# Designing a minibinder for a BolA family regulator

The target is a BolA family transcriptional regulator from Gammaproteobacteria.

Target sequence: MDPQQIEAILNDNLPLSFVKADGDGSHFQVIAVGDCFDGVSRIKKQKMIYGPLQEHISSGALHALTIKTFTEAQWQKDKKLMFPDLG

Starting binder sequence: SNPAEFLHIMMDIMEREYGPEVDAGVTAAEGERMARAVAKKAIREYGSQFSPEAIRRATDILINFAKNL

Predicted starting complex, target first:
């Protein structure tokens, strides 16, 4: 599967303001931004991302995810520090 | 027989048993140790319901996720 498929699935299933996926076909990095993550435990955030993707995990199309989640406020504050090249 | 279902079971166990510790912060080594402990427990309790392949794939995914918490 490709990064655009991951982005579309997550946008369809979670109220995200921003999502970016990147990867090499089986290992993907995901940035997901939305206030749905406010006050949510780190493991719960992972479950929120993995849930919509479970059929692709079953098929073997998706093997590994590295997931970074942000509230909108955290994203505005942290994006310059963590991703200085994101325009 | 479904690796995503087994992964969900393991994530539930990890959240229940290690949630506060994970939220406080864990190293990659600590995360892997927790994931392997969770997998061993899940295999013992649910392993007969899943193929060895599903267990291995889900466990690899959990370990990678836990190392990057």
């Amino acid at each position: 599967m490709d990064p655009q498929q991951i982005e579309a699935i997550l946008n369809d299933n979670l109220p995200l303001s921003f999502v970016k996926a990147d990867g090499d076909g089986s290992h993907f990095q995901v940035i997901a931004v939305g206030d749905c993550f406010d006050g949510v435990s780190r493991i719960k955030k992972q479950k929120m991302i993995y849930g919509p993707l479970q059929e692709h995990i079953s098929s073997g199309a998706l093997h590994a995810l590295t997931i970074k989640t942000f509230t909108e406020a955290q994203w505005q504050k942290d994006k310059k520090l963590m991703f200085p090249d994101l325009g | 027989s479904n690796p995503a279902e087994f992964l969900h079971i393991m994530m539930d166990i990890m959240e229940r048993e290690y949630g506060p510790e994970v939220d406080a912060g864990v190293t990659a080594a600590e995360g892997e140790r927790m994931a392997r402990a969770v997998a061993k427990k899940a295999i013992r309790e649910y392993g007969s319901q899943f193929s060895p392949e599903a267990i291995r794939r889900a466990t690899d995914i959990l370990i990678n996720f836990a190392k990057n918490l």

All structures and binding effects here are computed predictions, not experimental measurements.

1. Binder His8, in helix 1, only grazes target Lys47. What does H8F do? Result: The change is predicted to be beneficial, and this variant becomes the parent sequence on which further changes are made. Phe8 lies against target Lys47, Tyr50, Gly51 and Gln54. Glycine has no side chain, so Gly51 probably leaves a hollow on the target helix that suits a flat, nonpolar ring.

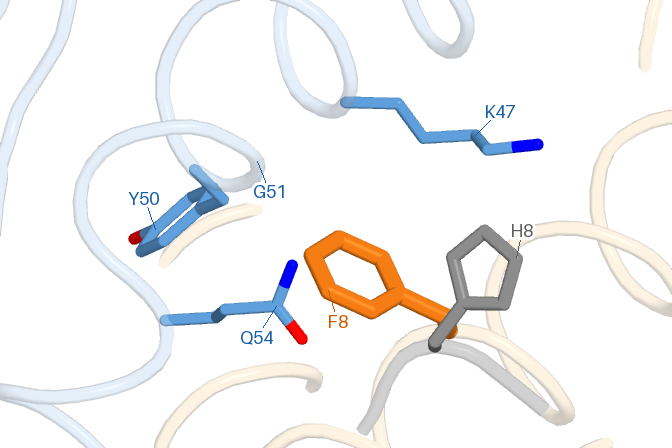
H8F is shown with the old side chain in gray, the new one in orange, and target Lys47, Tyr50, Gly51 and Gln54 in blue. Throughout, dashed lines are the polar contacts of just the one model drawn; the description keeps to bonds found in a majority of the models.

2. Binder Gly19 brushes target Ile43, while binder Asp23 touches target Ser41 and hydrogen-bonds to the backbone of neighboring Arg42. Binder Arg57 bonds to the target backbone at Ile57. How do G19F, D23Y and R57T fare together? Result: They are predicted to be strongly deleterious and are dropped. Tyr23 meets target Ile43, but Phe19 finds no stable partner and both backbone bonds disappear, a plausible source of the damage.

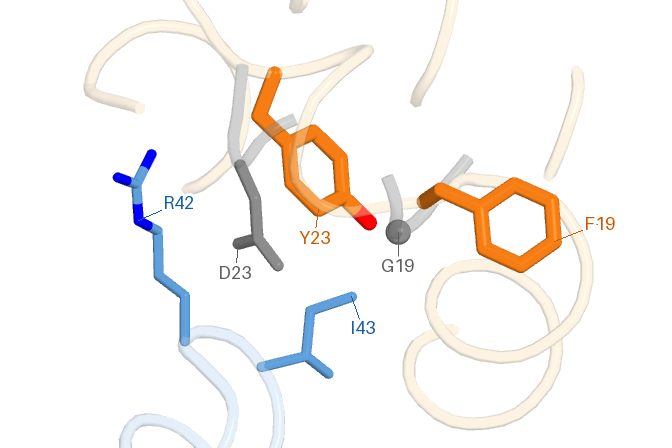
D23Y and G19F appear with target Arg42 and Ile43, with the old binder overlaid on the new pose.

3. In helix 3, binder Ile61 rests on target Tyr50. What follows from I61M? Result: The change is predicted to be neutral, so the parent sequence keeps isoleucine. The longer, flexible methionine reaches target Ile57 as well as Tyr50, but that brings no evident gain here.

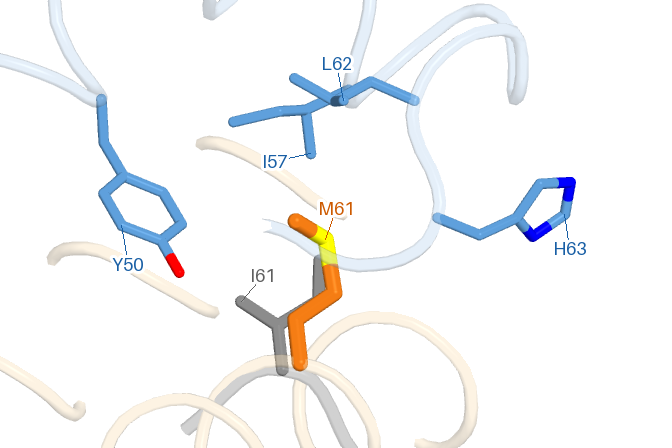
I61M is shown with target Tyr50, Ile57, Leu62 and His63.

4. Binder Leu7 sits against target Tyr50, binder Met14 and Glu15 touch target Ile43, and the glutamate also hydrogen-bonds to target Ser41. What happens with L7M, M14W and E15W? Result: This variant is predicted to be severely damaging and is discarded. It cannot be placed reliably on the target, so its contacts are unknown. Adjacent tryptophans may be too bulky for the space around target Ile43.

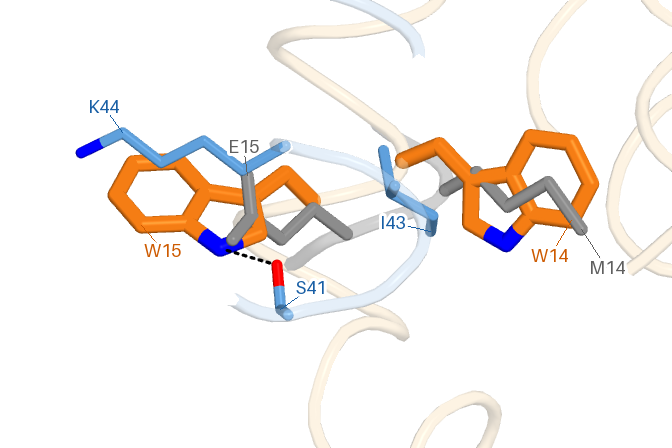
E15W and M14W appear with target Ser41, Ile43 and Lys44.

5. Binder Phe65, in helix 3, contacts target Ile43 and Gln46, whereas binder Glu45 and Ala58 have no lasting target contact. What is the effect of E45K, A58G and F65M? Result: Predicted to be advantageous as a set, all three enter the parent sequence. Met65 keeps target Gln46, which binder Leu69 now touches too, while Lys45 and Gly58 stay off the interface. A flexible methionine may let the binder's end settle closer, though no single change can be credited.

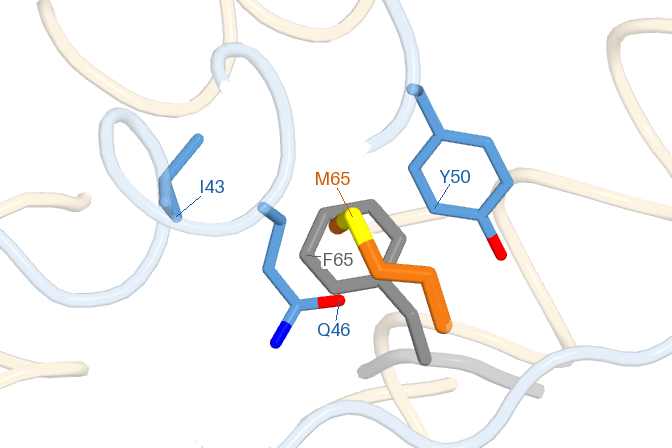
F65M is shown with target Ile43, Gln46 and Tyr50.

6. Binder Asp12 forms a salt bridge with target Lys47. Binder Met14 and Val22 lie against target Ile43, with the valine also touching target Arg42. How does a variant with D12E, M14D and V22M compare? Result: It is predicted to be strongly deleterious, and the parent sequence stands. Glu12 preserves the bridge, but Met22 loses target Arg42. Asp14 puts a charge against the target's nonpolar Ile43, which is probably costly because a carboxylate prefers water.

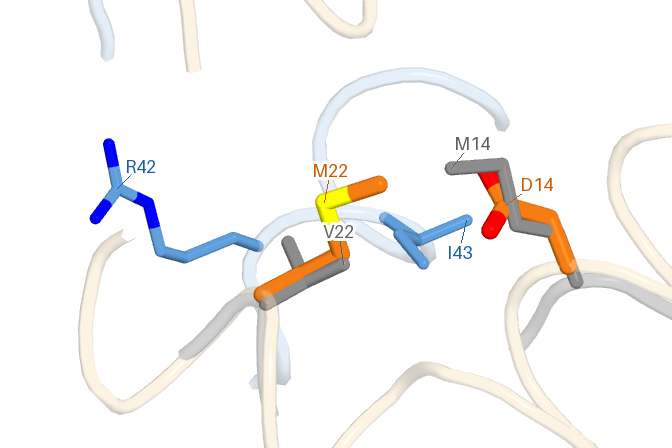
V22M and M14D appear with target Arg42 and Ile43.

7. Binder Phe8 covers the patch around target Gly51, and binder Gly19 skims target Ile43. The binder's terminal Leu69 touches target Gln46 and bonds through its backbone to target Arg42. What comes of F8T, G19F and L69Q? Result: The combination is predicted to be highly damaging and is not kept. Thr8 hydrogen-bonds to target Gln54 and Phe19 meets target Ser41, while Gln69 hardly reaches the target. The new polar side chains probably cannot make up for the lost nonpolar packing.

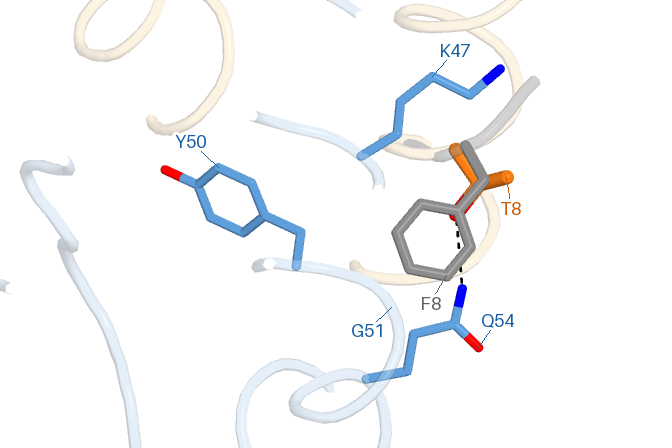
F8T is shown with target Lys47, Tyr50, Gly51 and Gln54.

8. Target Ser58 hydrogen-bonds with binder Asn2 and touches binder Pro3, while binder Phe8 spans target Lys47, Tyr50, Gly51 and Gln54. What do N2Q, P3S and F8W do? Result: Together they are predicted to be deleterious, leaving the parent sequence unchanged. Contact with target Ser58 fades, and Trp8 retains only target Lys47 and Gly51. The larger ring may fit less well, or the start of the binder helix may loosen.

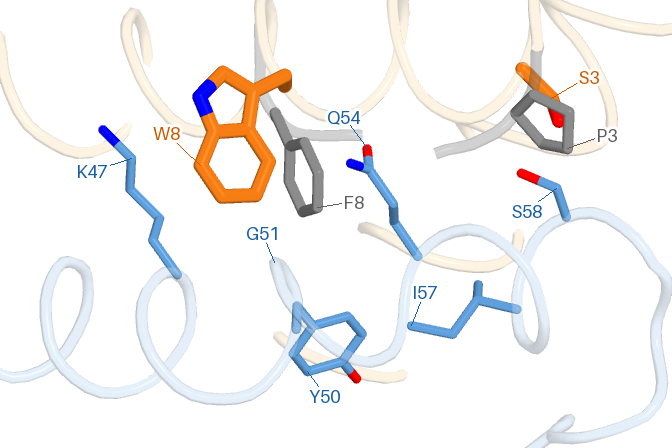
F8W and P3S appear with target Lys47, Tyr50, Gly51, Gln54, Ile57 and Ser58.

9. Binder Ala4 nestles against target Gln54 and Ile57, binder Leu69 meets target Arg42 and Gln46, and binder Asp60 has no stable target partner. How do A4W, D60V and L69Y fare? Result: The variant is predicted to be severely damaging and is set aside. Trp4 adds target Tyr50, and Tyr69 adds packing and a hydrogen bond to target Gln46. However, binder Phe8 loses target Gln54 and binder Met11 loses target Tyr50, suggesting that the extra bulk displaces existing contacts.

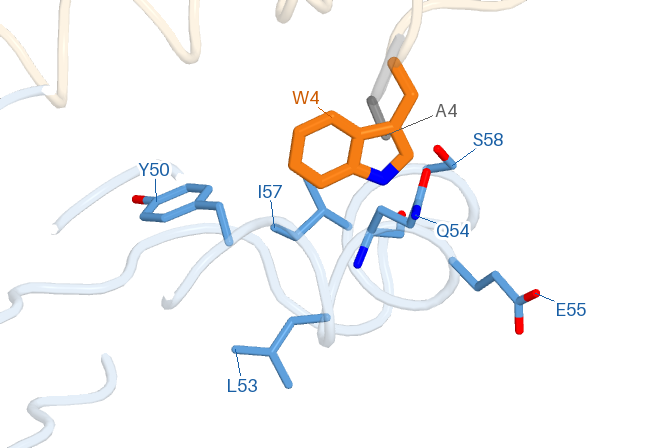
A4W is shown with target Tyr50, Gln54, Ile57 and their neighbors.

10. Binder Glu15 hydrogen-bonds to target Ser41 and touches target Ile43 and Lys44. Binder Asp23 bonds to the target backbone at Arg42, and binder Met65 rests on target Gln46. What happens with E15T, D23Y and M65R? Result: These changes are predicted to be strongly deleterious and are dropped. No dependable pose emerges, so the cause is uncertain. Removing acids and adding arginine may be unfavorable near the target's positively charged Arg42, Lys44 and Lys47.

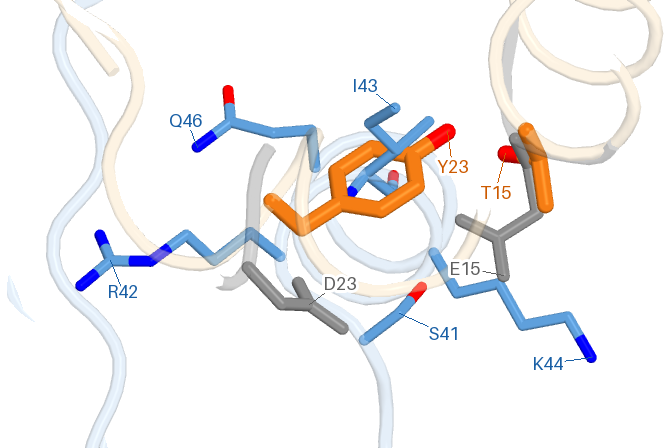
E15T and D23Y are overlaid on the earlier design's pose, with target Ser41, Arg42, Ile43, Lys44 and Gln46.

11. Binder Thr27, in a loop, and Ala37, in helix 2, lie off the interface, while binder Ile61 touches target Tyr50. What is the effect of T27S, A37R and I61M? Result: This variant is predicted to be beneficial and becomes the parent sequence. Met61 reaches target Tyr50, Ile57 and His63, while Ser27 and Arg37 make no lasting target contact. The wider packing may help, but I61M alone is neutral in variant 3, so the accompanying changes or those inherited from variant 5 may matter.

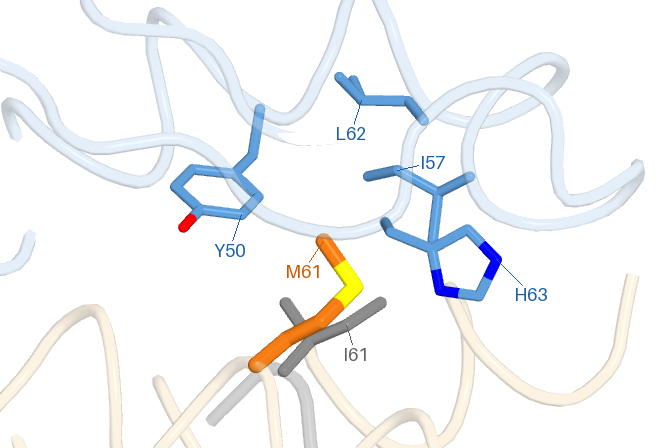
I61M appears with target Tyr50, Ile57, Leu62 and His63.

12. Binder Leu69 now lies against target Arg42, Ile43 and Gln46, its backbone bonded to that arginine. What does L69M do? Result: The change is predicted to be tolerated, without gain, and leucine stays. Met69 reproduces the same contacts, as might be expected of a nonpolar side chain of similar size.

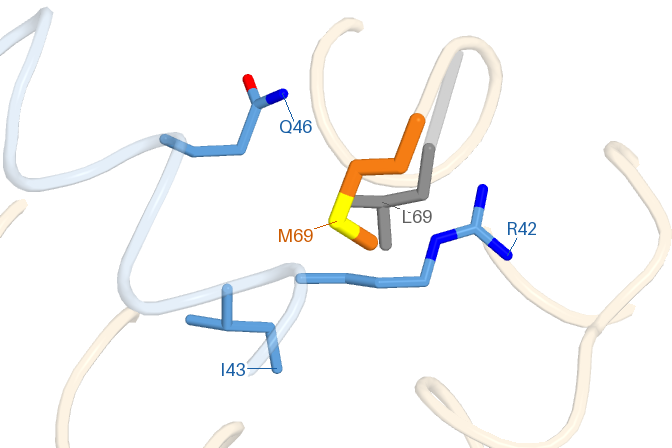
L69M is shown with target Arg42, Ile43 and Gln46.

13. Binder Met11, in helix 1, contacts target Gln46, Lys47 and Tyr50. How does M11Q compare? Result: It is predicted to be neutral and is not adopted. Gln11 keeps only target Lys47, so the contacts do not explain why the change costs so little.

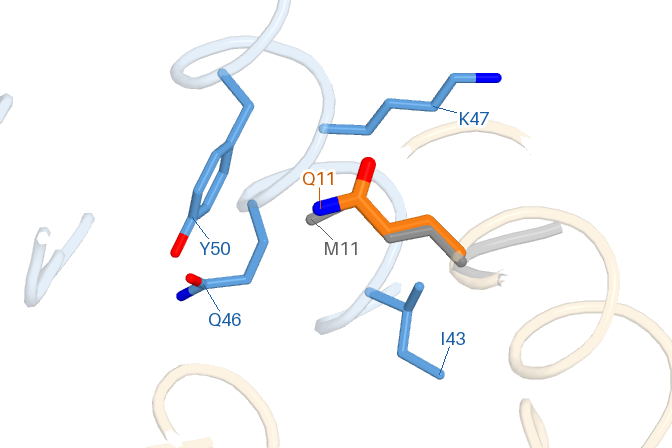
M11Q appears with target Ile43, Gln46, Lys47 and Tyr50.

14. Binder Gly19 grazes target Ile43, while binder Asp23 and Arg57 hydrogen-bond to the target backbone at Arg42 and Ile57, respectively. What comes of G19A, D23N and R57L? Result: The set is predicted to be damaging, so the parent sequence stands. Ala19 has no stable target partner, Asn23 only brushes target Ser41 and Arg42, and Leu57 lies against target His63. As in variant 2, losing the backbone bonds is a likely cause.

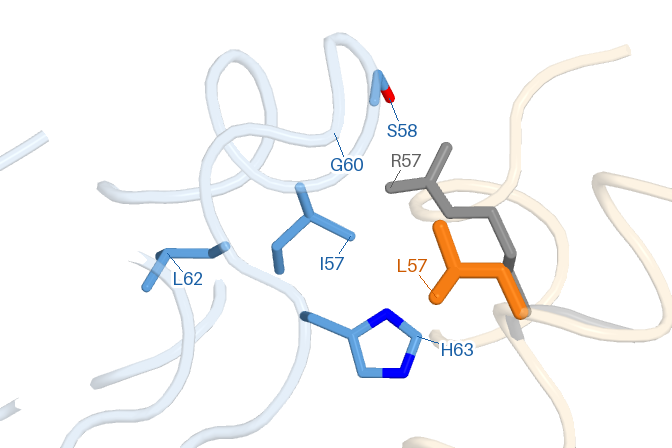
R57L is shown with target Ile57, Ser58, Gly60, Leu62 and His63.

15. At the start of helix 1, binder Pro3 rests on target Ser58. What follows from P3F? Result: Phenylalanine is predicted to be deleterious here, and proline stays. Phe3 touches target Ile57 and Ser58, but binder Ala4 loses target Ile57. The ring may push its small neighbor away from the surface.

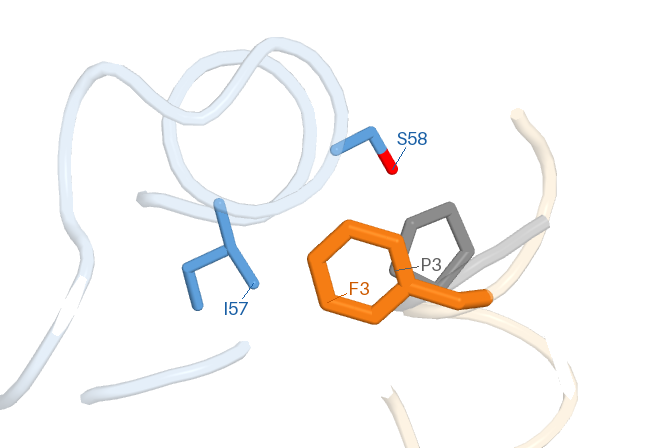
P3F appears with target Ile57 and Ser58.

16. Binder Phe8 covers target Tyr50, Gly51 and Gln54, binder Met61 meets target Tyr50, Ile57 and His63, and binder Asn68 touches target Thr66. How do F8N, M61W and N68I fare? Result: The variant is predicted to be damaging and is discarded. Asn8 hydrogen-bonds to target Gln54, and Ile68 keeps target Thr66. Trp61 bonds to target Tyr50 and spreads to target Leu62 and Ala64, while binder Asn64 loses its bond to the backbone of target Leu65. Either the missing phenyl ring or crowding by tryptophan could be responsible.

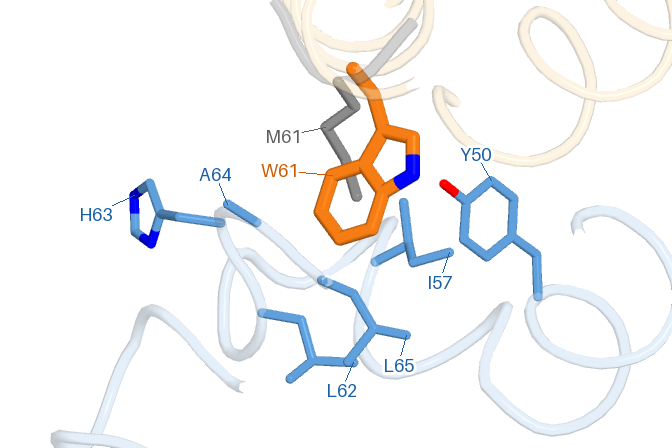
M61W is shown with target Tyr50, Ile57, Leu62, His63, Ala64 and Leu65.

17. With binder Met61 still against target Tyr50, Ile57 and His63, what does M61Y do? Result: This change is predicted to be deleterious and is not kept. Tyr61 retains target Ile57 and His63 and hydrogen-bonds to the backbone of target Leu62, but loses target Tyr50. A rigid ring probably fits this site less well than an aliphatic chain.

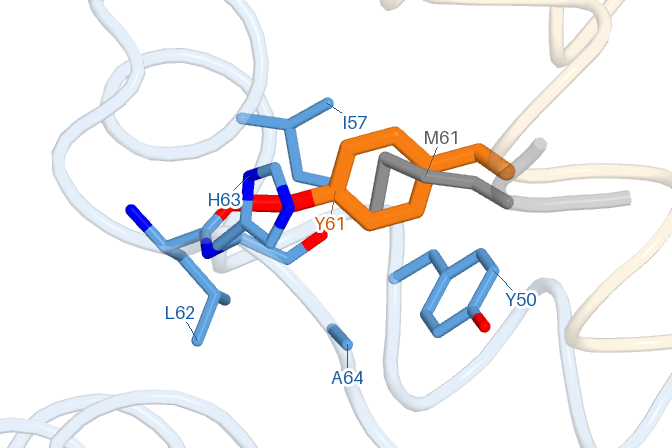
M61Y appears with target Tyr50, Ile57, Leu62, His63 and Ala64.

18. Target Ser58 touches binder Pro3 and, faintly, binder Asn2. Binder Glu15 hydrogen-bonds to target Ser41 and lies along target Ile43 and Lys44. What happens with N2D, P3S and E15L? Result: The combination is predicted to be neutral, and the parent sequence is retained. Asp2 hydrogen-bonds to target Ser58, Ser3 only skims the surface, and Leu15 keeps just target Ile43. Gains and losses may cancel, or these contacts may matter little.

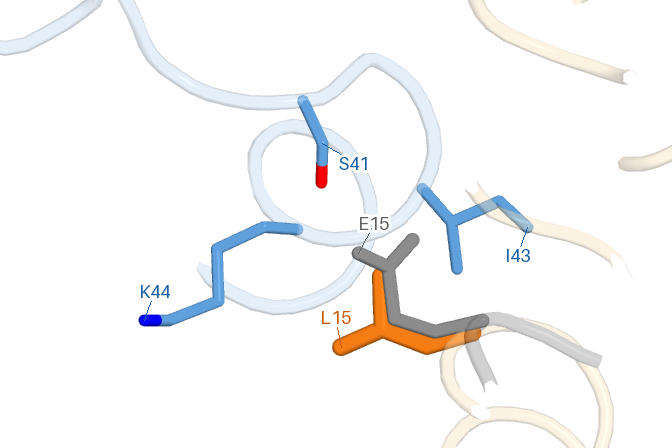
E15L is shown with target Ser41, Ile43 and Lys44.

The best design overall is variant 11, which carries H8F, T27S, A37R, E45K, A58G, I61M and F65M. Relative to the start, this set is predicted to be strongly beneficial, and its interface is modelled with confidence.

Final binder sequence: SNPAEFLFIMMDIMEREYGPEVDAGVSAAEGERMARRVAKKAIRKYGSQFSPEAIRRGTDMLINMAKNL

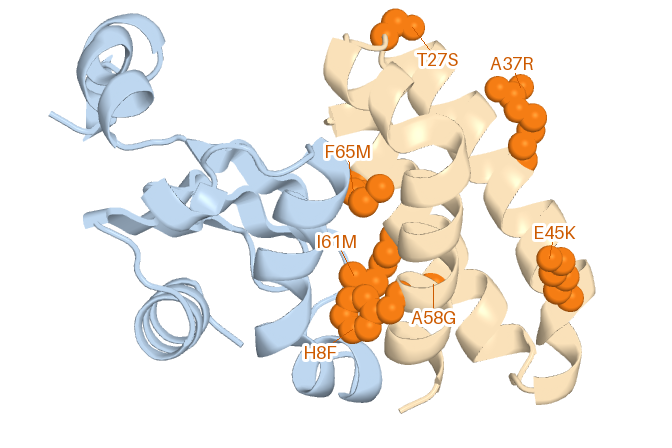
The final complex is shown with the target in pale blue, the binder in pale orange, and side chains that differ from the start as orange spheres.

Against this target, the predictions favor nonpolar side chains from binder helices 1 and 3 covering target Ile43, Tyr50, Gly51 and Ile57. The clearest preference is for phenylalanine at binder position 8, the only change predicted to be beneficial when made alone. The favored design has small Ala4 and aliphatic Leu7 and Met61 around target Tyr50 and Ile57, and places Met14, Val22, Met65 and Leu69 around target Ile43 and Gln46. Binder position 69 also accepts methionine, and position 11 accepts glutamine.

At the edges, the predictions favor keeping binder Asp23 and Arg57, which hydrogen-bond to the target backbone, although neither is tested alone. Binder Asp12 pairs with target Lys47, and binder Asn64 and Asn68 reach the target strand at Leu65 and Thr66.

The predictions disfavor phenylalanine at binder position 3 and tyrosine at 61. Less certainly, because the evidence comes from combined changes, they disfavor tryptophan at binder positions 4, 8, 14, 15 and 61, a small polar residue at 8, and an acid at 14. Overall, they favor side chains that fit without displacing their neighbors over those that simply touch more of the target.